Nanobody designs against the tunicamycin resistance protein, reviewed trial by trial

The target is the bacterial tunicamycin resistance protein, with this sequence: MIVMINGSFGVGKTTVAKLLRDALTGSAIYDPEWAGMVMMRLPQWVNLKGSGTGDFQDIDLWRKSAVAGVRLFRLFASGPVIVPMTFSRRAYFDEIVIGLRCLDPELRVFCLKASLPTVKKRLVARGTRSEGPGAEWIARRIVECAEAHRDTHFGEPVETEDRTAREVAQDITTRLQRD
The starting binder is a nanobody, numbered sequentially along the chain: QVQLVESGGGLVQAGGSLRLSCAVSGRTINDLVVGWFRQAPGKEREFVAGIASLFGVTYVADSAKGRFTISRDNAKNSVYLQMDSLKPEDTALYYCAADEPISIMEKFFGLGYDYWGQGTQVTVSS

Computed backbone of the complex, before any changes:
């Protein structure tokens, strides 16, 4: 079983993913983002499409490799594969979801939601910068996610406002048990 | 339980160099992402550099790029921040932080670190 946890930076994806791993027997977390970091360092002769925004999601090779990486990772997982991602662009999201659904027709995609003020507050509480150059990029992405994630196309909505990460993970676990 | 101990801070002249060390105990650094942060008086804490266990992937913030280098020593279970060409603007309390290498992009933007050191002061005189 493949479970994608979509959500904005600062919404609590990583904490929820760790709690799901603890709750789902034999489960593992696969993060395709570190592969993107490696790909951005490859020599140009590897024939990568350049990123137009500095985001590795723009790289066609990365999007293809994300699906392939989950396929390979499943061979070593004894239970559910949890995939935390931050998607706000429909074309990129659709490409990945179509690929993952070919691997597992019962793919479940959840989208963690919180108001923009709450996301900002959570980022500050974790010691994340609220100003400066890096904060400007994060600020754009959380706004993009807040707008995009109003559309249930990006996954089954899971409200995180005024809920603990444990309550959110329990909600997802309960939904996964429905056959 | 992961514990982090910073060392190597101090007073240095502008243009000088320092090497900060982060000694990690409780888990191997191969299972972690380790980041360096700094907080200058009256400013927000900011991410400086990070290193992820898988293939030693590193990221250095734009403010430090070309001047700071992050590295690791697996035998000592330690992470280092080599700071060259120091400027008075680099004066800050420097922290080491660590977490599992999940959502690496978030980690390299300074998000979601669960384990923190006490910090080491770096002062750059003009």
């Amino acid at each position: 079983m493949i479970v994608m946890i979509n959500g904005s930076f600062g919404v609590g994806k990583t904490t929820v993913a760790k709690l799901l791993r603890d709750a789902l027997t034999g489960s593992a977390i696969y993060d395709p983002e570190w592969a993107g970091m490696v790909m951005m360092r490859l020599p140009q002769w590897v024939n990568l499409k350049g990123s137009g925004t500095g985001d590795f999601q723009d790289i066609d090779l990365w999007r293809k490799s994300a699906v392939a990486g989950v396929r390979l990772f499943r061979l070593f997982a004894s239970g559910p594969v949890i995939v935390p991602m931050t998607f706000s662009r429909r074309a990129y999201f659709d490409e990945i979801v179509i690929g993952l659904r070919c691997l597992d027709p019962e793919l479940r995609v959840f989208c963690l939601k919180a108001s923009l003020p709450t996301v900002k507050k959570r980022l500050v509480a974790r010691g994340t910068r609220s100003e400066g150059p890096g904060a400007e990029w994060i600020a754009r992405r959380i706004v993009e996610c807040a707008e995009a994630h109003r559309d249930t196309h990006f996954g089954e909505p899971v409200e995180t406002e005024d809920r603990t990460a444990r309550e959110v993970a329990q909600d997802i676990t309960t939904r996964l048990q429905r056959d | 339980q992961v514990q982090l101990v910073e060392s190597g801070g101090g007073l240095v002249q502008a243009g000088g160099s320092l090497r900060l060390s982060c000694a990690v105990s409780g888990r191997t650094i191969n299972d972690l992402v380790v980041g360096w942060f700094r907080q200058a008086p009256g400013k927000e804490r900011e991410f400086v550099a990070g290193i992820a266990s898988l293939f030693g992937v590193t990221y250095v913030a734009d403010s430090a790029k070309g001047r700071f280098t992050i590295s690791r020593d697996n035998a000592k279970n330690s992470v280092y921040l080599q700071m060259d060409s120091l400027k008075p603007e680099d004066t800050a309390l420097y922290y080491c932080a660590a977490d599992e290498p999940i959502s690496i992009m978030e980690k390299f933007f300074g998000l979601g670190y669960d384990y923190w050191g006490q910090g080491t002061q770096v002062t750059v005189s003009s």
Structures and outcomes alike were computed, not measured, so every binding effect described here is a prediction.

In trial 1, P101N + I104M was examined. Predicted binding to the target was enhanced by it, and both mutations went into the baseline. Both positions lie in CDR3, the binder's long third loop. Pro101 had only grazed the target's Asp31, and Asn101 did no more. Ile104 had packed against the target's helical residues Trp34 and Met37 while its backbone hydrogen-bonded to Asp31. Met104 kept the packing, but its backbone now bonded to Glu33, and the neighboring Met105 gained contact with the target's Met37. A likely reason is that the flexible, nonpolar methionine suits this greasy patch, though the pair was tested together and neither mutation can claim the gain.

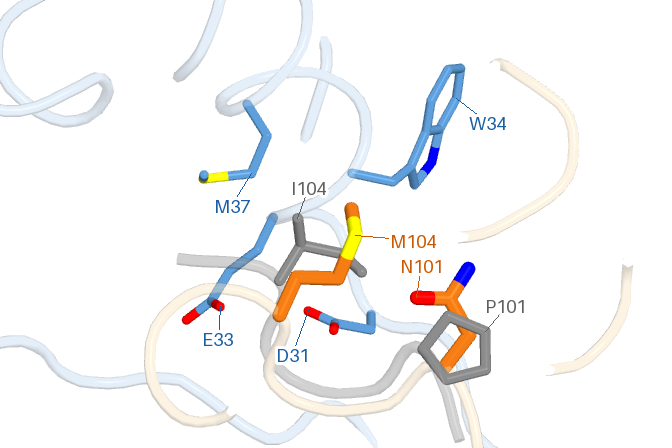
P101N + I104M beside target residues Asp31, Glu33, Trp34 and Met37, with the old side chains in gray, the new ones in orange and the target's residues in blue. Throughout, dashed lines are the polar contacts of just the one model drawn; the description keeps to bonds found in a majority of the models.

Trial 2 tested F55Y + M105V. For predicted binding to the target, the pair was harmful, and the baseline stayed as it was. Residue 55 sits in CDR2, and Tyr55 still packed on the target's Trp34 as Phe55 had. In CDR3, Met105 had reached the target's Phe9, Met37, Asp55, Phe56 and Trp137. Val105 kept Phe9, Phe56 and Trp137 and touched Glu33, but lost Met37 and Asp55. The backbone bond from residue 105 to Glu33 survived. Valine is smaller than methionine, so it probably filled this pocket less well, although the added hydroxyl at position 55 may also have cost something.

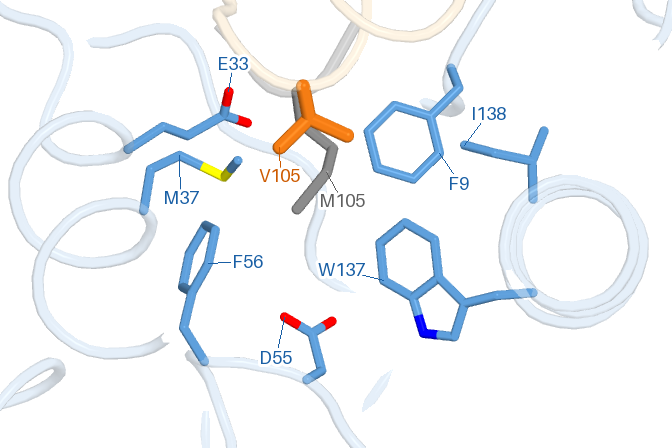
M105V near target residues Phe9, Glu33, Met37, Asp55, Phe56, Trp137 and Ile138.

The trial 3 variant, N101F + E106D + L111E, was a drop: it was predicted to bind the target worse than the baseline. All three mutations were in CDR3. Phe101 did gain packing on the target's Trp34 and Met37, plus a backbone hydrogen bond to Trp34. Asp106 kept Glu106's salt bridge with the target's Lys13 and bonded to Thr14, but gave up packing on Phe9 and a side-chain bond to the backbone of Gly10. Leu111 had packed on the target's Leu123, whereas Glu111 lay against Arg126 instead. The whole pose shifted, and binder residues Glu100, Ser103 and Met104 lost contacts with the target's Lys18, Thr14 and Trp34 respectively. Trading a nonpolar side chain for a charged one at 111 may have contributed, but the three effects cannot be separated.

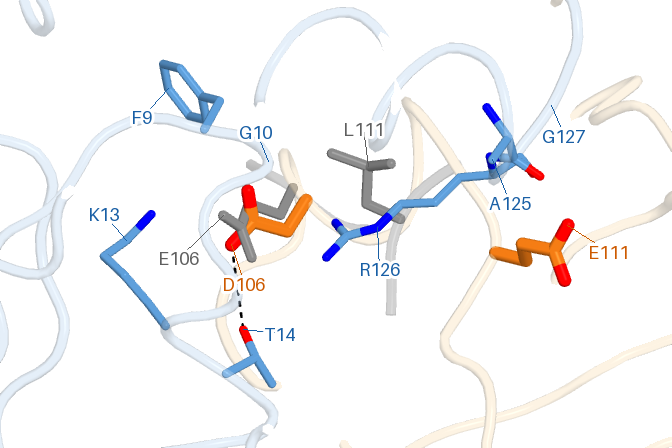
E106D and L111E near target residues Phe9, Gly10, Lys13, Thr14, Ala125, Arg126 and Gly127.

In trial 4, L54R + L111Y + D114Y was examined. Predicted binding to the target was enhanced by it, and all three mutations joined the baseline. Position 54, in CDR2, had no steady contact with the target before or after. In CDR3, Leu111 had packed on the target's Leu123, and Tyr111 extended that to Thr128 and Ile138. Asp114 had formed a salt bridge with the target's Lys18, which Tyr114 exchanged for packing on Arg126. Framework residues joined in too: Phe37 packed on the target's Gly127 and Thr128, and Glu44 on Arg129. The larger aromatic side chains plausibly covered more of this surface, but the gain belongs to the group.

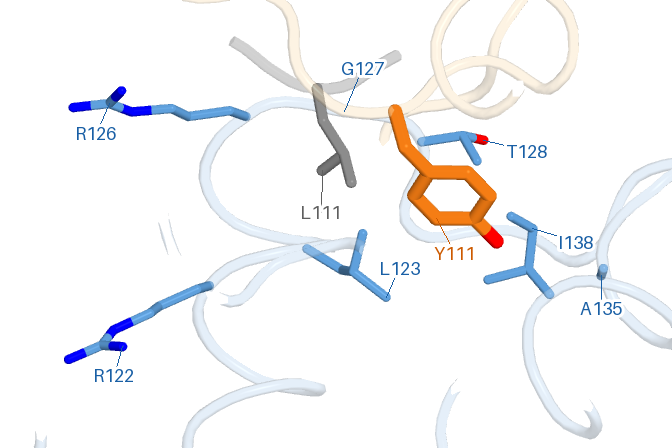
L111Y near target residues Arg122, Leu123, Arg126, Gly127, Thr128, Ala135 and Ile138.

Trial 5 tested E100D + Y114D, the second of which restored the starting residue. For predicted binding to the target, the pair was harmful, and the baseline was kept. In CDR3, Glu100 had packed on the target's Lys18 and formed a salt bridge with Arg21. The shorter Asp100 still packed on Lys18 but paired with that lysine instead of the arginine. Asp114 replaced Tyr114's packing on Arg126 with salt bridges to Lys18 and Arg126. The binder's Asp99 also gained a salt bridge with Arg126, and the backbone of Gly112 bonded to that arginine, while Trp116 lost its packing there. Charge pairs were therefore gained, yet the prediction fell; perhaps they did not make up for the lost aromatic packing.

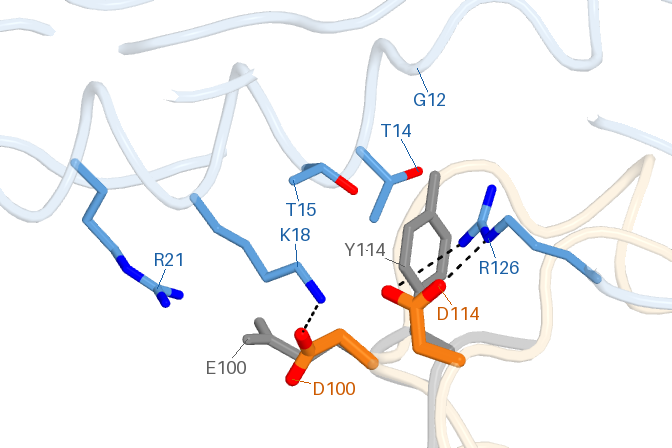
E100D and Y114D near target residues Gly12, Thr14, Thr15, Lys18, Arg21 and Arg126.

The trial 6 variant, G112W, was a clear drop: it was predicted to bind the target far worse, so it was not carried forward. Gly112, in CDR3, had paired backbone to backbone with the target's Arg126. With tryptophan there, the model could no longer place the binder confidently, so its new contacts cannot be read. The likeliest explanation is size: glycine has no side chain, and tryptophan has the bulkiest of all, at a point where the two backbones run close.

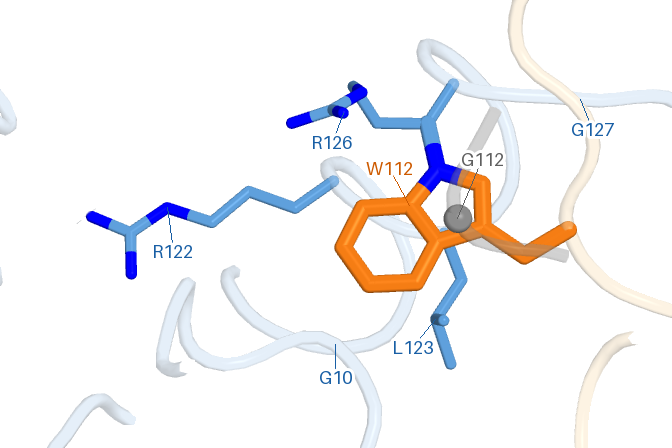
G112W near target residues Gly10, Arg122, Leu123, Arg126 and Gly127.

In trial 7, G110S + Y113M was examined. Predicted binding to the target was greatly diminished by it, and the baseline stood. Both CDR3 residues had used their backbones, Gly110 pairing with the target's Thr128 and Tyr113 with Arg126. No trustworthy placement emerged for the variant, so the fate of those bonds is unknown. Adding a side chain at 110 or removing the aromatic ring at 113 could each have disturbed the loop, and this trial does not say which mattered.

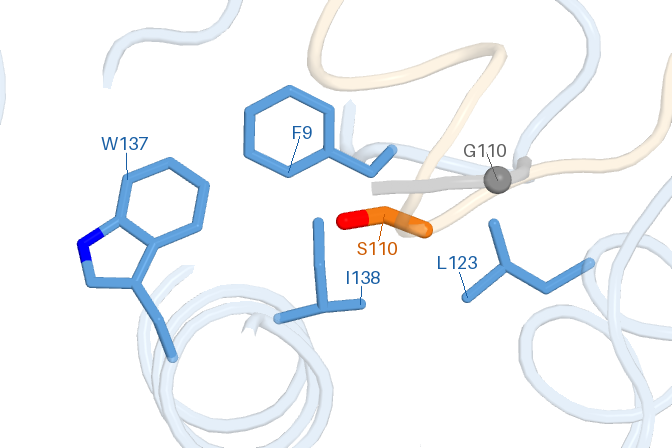
G110S laid onto the earlier design's pose, near target residues Phe9, Leu123, Trp137 and Ile138.

Trial 8 tested S103H. For predicted binding to the target, it was inconsequential, and the baseline kept its serine. Ser103, in CDR3, had hydrogen-bonded to the target's Thr14, with its backbone bonded to Asp31. His103 kept the backbone bond, lost Thr14, and gained packing on Phe9 with hydrogen bonds to Lys13 and Thr86. Elsewhere, the backbone of Phe55 bonded to the target's Arg41, while Met104 lost its packing on Trp34. The new polar contacts probably offset the lost ones.

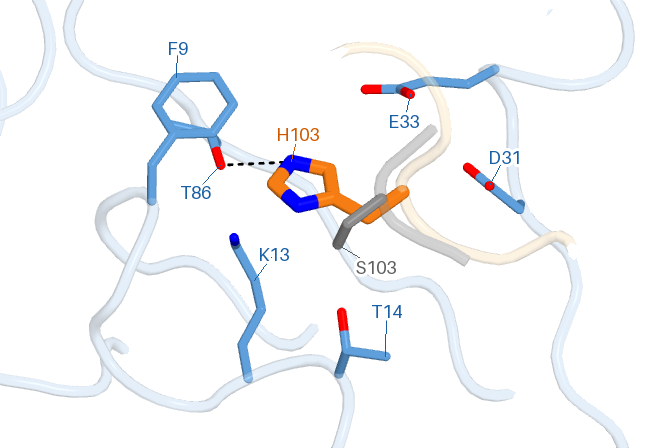
S103H near target residues Phe9, Lys13, Thr14, Asp31, Glu33 and Thr86.

The trial 9 variant, Y115P, was a drop, and a large one: its predicted binding was far worse, and the baseline was unchanged. Tyr115, near the end of CDR3, had made no steady contact with the target, so lost contacts at this residue cannot explain the result. The variant had no reliably modelled position on the target. Proline restricts the backbone, and the probable harm was to the shape of the loop that carries its neighbors.

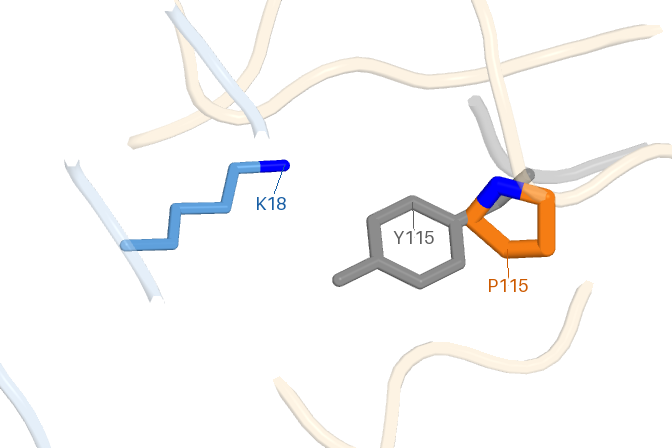
Y115P laid onto the earlier design's pose, near the target's Lys18.

In trial 10, E106M was examined. Predicted binding to the target was essentially unaffected by it, and Glu106 stayed in the baseline. In the current pose this CDR3 residue packed on the target's Phe9. Met106 did the same and also reached Ile138. Framework residues shifted slightly: Glu44 gained packing on the target's Ser130, and Phe47 and Tyr59 on Pro133, while Arg45 lost a side-chain bond to the backbone of Val124. The nonpolar part of either side chain can evidently rest on Phe9, which may be why charge mattered little here.

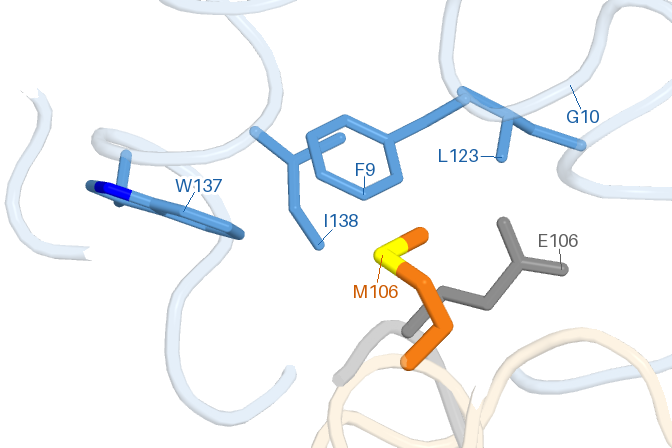
E106M near target residues Phe9, Gly10, Leu123, Trp137 and Ile138.

Trial 11 tested S103I. For predicted binding to the target, it was harmful, and serine was retained. Ile103 kept the backbone bond to the target's Asp31 and packed on Phe9, Lys13 and Pro84, but lost the side-chain bond to Thr14. As with histidine at this position, Met104 lost its packing on Trp34. Unlike histidine, isoleucine cannot form side-chain hydrogen bonds, so nothing polar replaced the bond to Thr14, which may account for the difference.

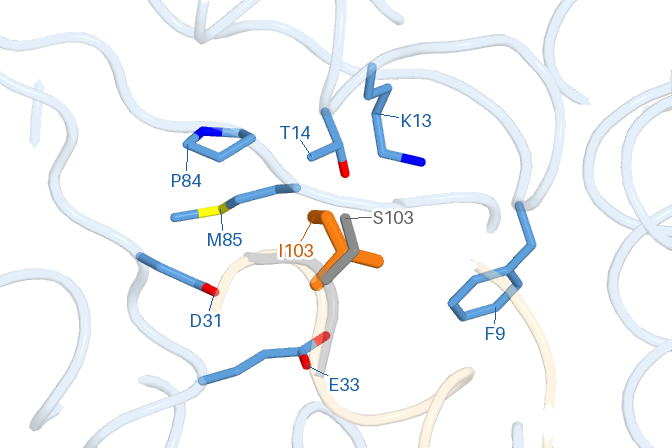
S103I near target residues Phe9, Lys13, Thr14, Asp31, Glu33, Pro84 and Met85.

The trial 12 variant, F109K, was a keeper: it was predicted to bind the target better, and it entered the baseline. Phe109, in CDR3, had packed on the target's Gly134 and Trp137, and Lys109 packed on the same residues. The listed contacts therefore do not explain the gain. Lysine's long chain can evidently cover the same spot while carrying a charge, but what that charge contributes is unclear.

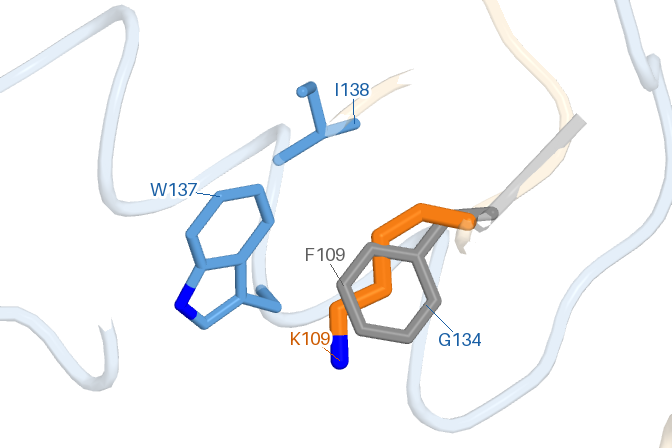
F109K near target residues Gly134, Trp137 and Ile138.

In trial 13, E100D + Y111I was examined. Predicted binding to the target was greatly diminished by it, and the baseline held. Asp100 again kept its packing on the target's Lys18 and again paired with that lysine rather than with Arg21. Tyr111 had packed on the target's Leu123, Thr128, Ala135 and Ile138, of which Ile111 kept only Thr128 and Ile138. The binder's Asp99 gained a salt bridge with Arg126. Against that, Phe37 lost Gly127 and Thr128, Arg45 lost its bond to the backbone of Val124, and Glu44 came close to the target's Glu131, a like charge. The smaller, non-aromatic isoleucine probably covered the surface less well, though E100D may share the blame.

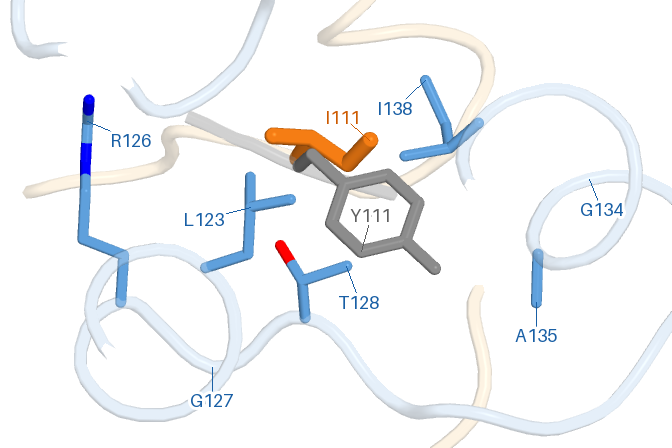
Y111I near target residues Leu123, Arg126, Gly127, Thr128, Gly134, Ala135 and Ile138.

Trial 14 tested F55L + K109M. For predicted binding to the target, the pair was very harmful, and neither mutation was kept. Leu55 packed on the target's Trp34 and Met37 just as Phe55 had, and Met109 packed on Gly134 and Trp137 just as Lys109 had. Met105 gained contact with the target's Asp55. In the framework, Arg45 lost its bond to the backbone of Ala125 and its packing on Arg129, and Glu46 lost Ser130. These losses seem too modest to explain so large a fall. The missing aromatic ring at 55 and the missing charge at 109 are both candidates.

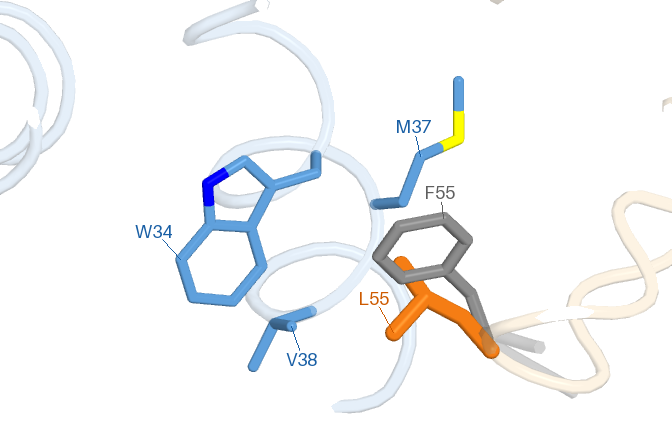
F55L near target residues Trp34, Met37 and Val38.

The trial 15 variant, M104F + G110Q + Y114Q, was a drop: its predicted binding was far worse, and the baseline was left alone. Met104 had packed on the target's Trp34 and Met37 with a backbone bond to Glu33, Gly110 had paired its backbone with Thr128, and Tyr114 had packed on Arg126. The model gave no dependable arrangement for the variant, so the replacements' contacts are unknown. Side-chain bulk at glycine 110 is one plausible cause, but the mutations were not tested separately.

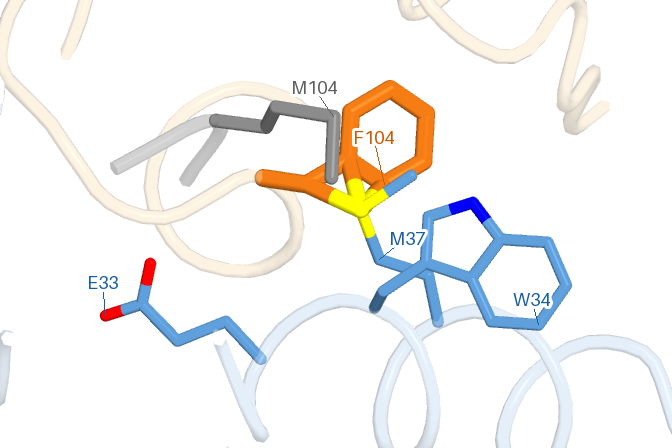
M104F near target residues Glu33, Trp34 and Met37.

The best design overall was the baseline after trial 12, which carries L54R, P101N, I104M, F109K, L111Y and D114Y and is predicted to bind far better than the start: QVQLVESGGGLVQAGGSLRLSCAVSGRTINDLVVGWFRQAPGKEREFVAGIASRFGVTYVADSAKGRFTISRDNAKNSVYLQMDSLKPEDTALYYCAADENISMMEKFKGYGYYYWGQGTQVTVSS

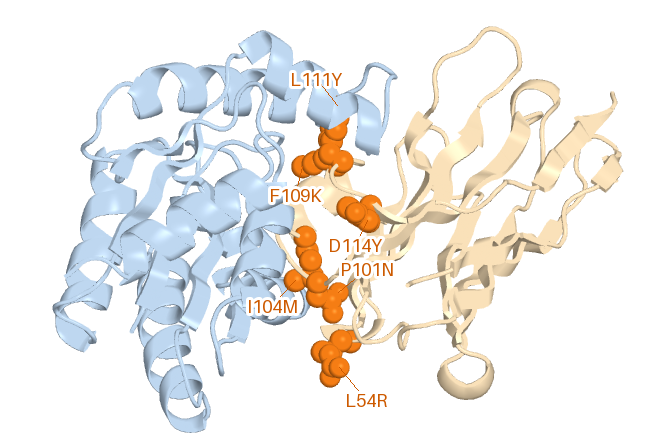
The whole final complex, with the target in pale blue, the binder in pale orange and the side chains that differ from the start as orange spheres.

The predictions favor a binder whose CDR3 carries most of the interface, with help from CDR2 and the framework. Against the target's Trp34 and Met37, they favor nonpolar side chains: methionine at 104 and phenylalanine at 55. Methionine at 105 serves the neighboring pocket around Phe56 and Trp137. Substitutes at these positions lost only in combinations, so the preference is likely rather than proven. On the other side, tyrosine at 111 suits the surface formed by Leu123, Thr128, Ala135 and Ile138, and tyrosine at 114 suits Arg126. Every variant that moved away from either tyrosine was predicted to be worse, though always with another mutation alongside.

Charge helps in particular places. Asp99 and Glu100 face the target's basic Lys18 and Arg21, and both trials that shortened Glu100 to aspartate lost the pairing with Arg21 and did worse, again in company. Lysine at 109 was favored over phenylalanine when tested alone, for reasons the contacts do not show. Position 103 appears to want a side chain capable of hydrogen bonding: serine and histidine were predicted to be about equal, and isoleucine worse. Position 106 is tolerant, at least of methionine.

The clearest warning concerns the stretch from 110 to 115, whose backbone pairs with the target's Arg126 and Thr128. Tryptophan at 112 and proline at 115 were each predicted to be very damaging on their own, and both combinations that replaced Gly110 fared as badly. The predictions favor leaving both glycines and Tyr115 alone, keeping Tyr113 until it has been tested by itself, and not counting new salt bridges as a gain when they cost aromatic packing.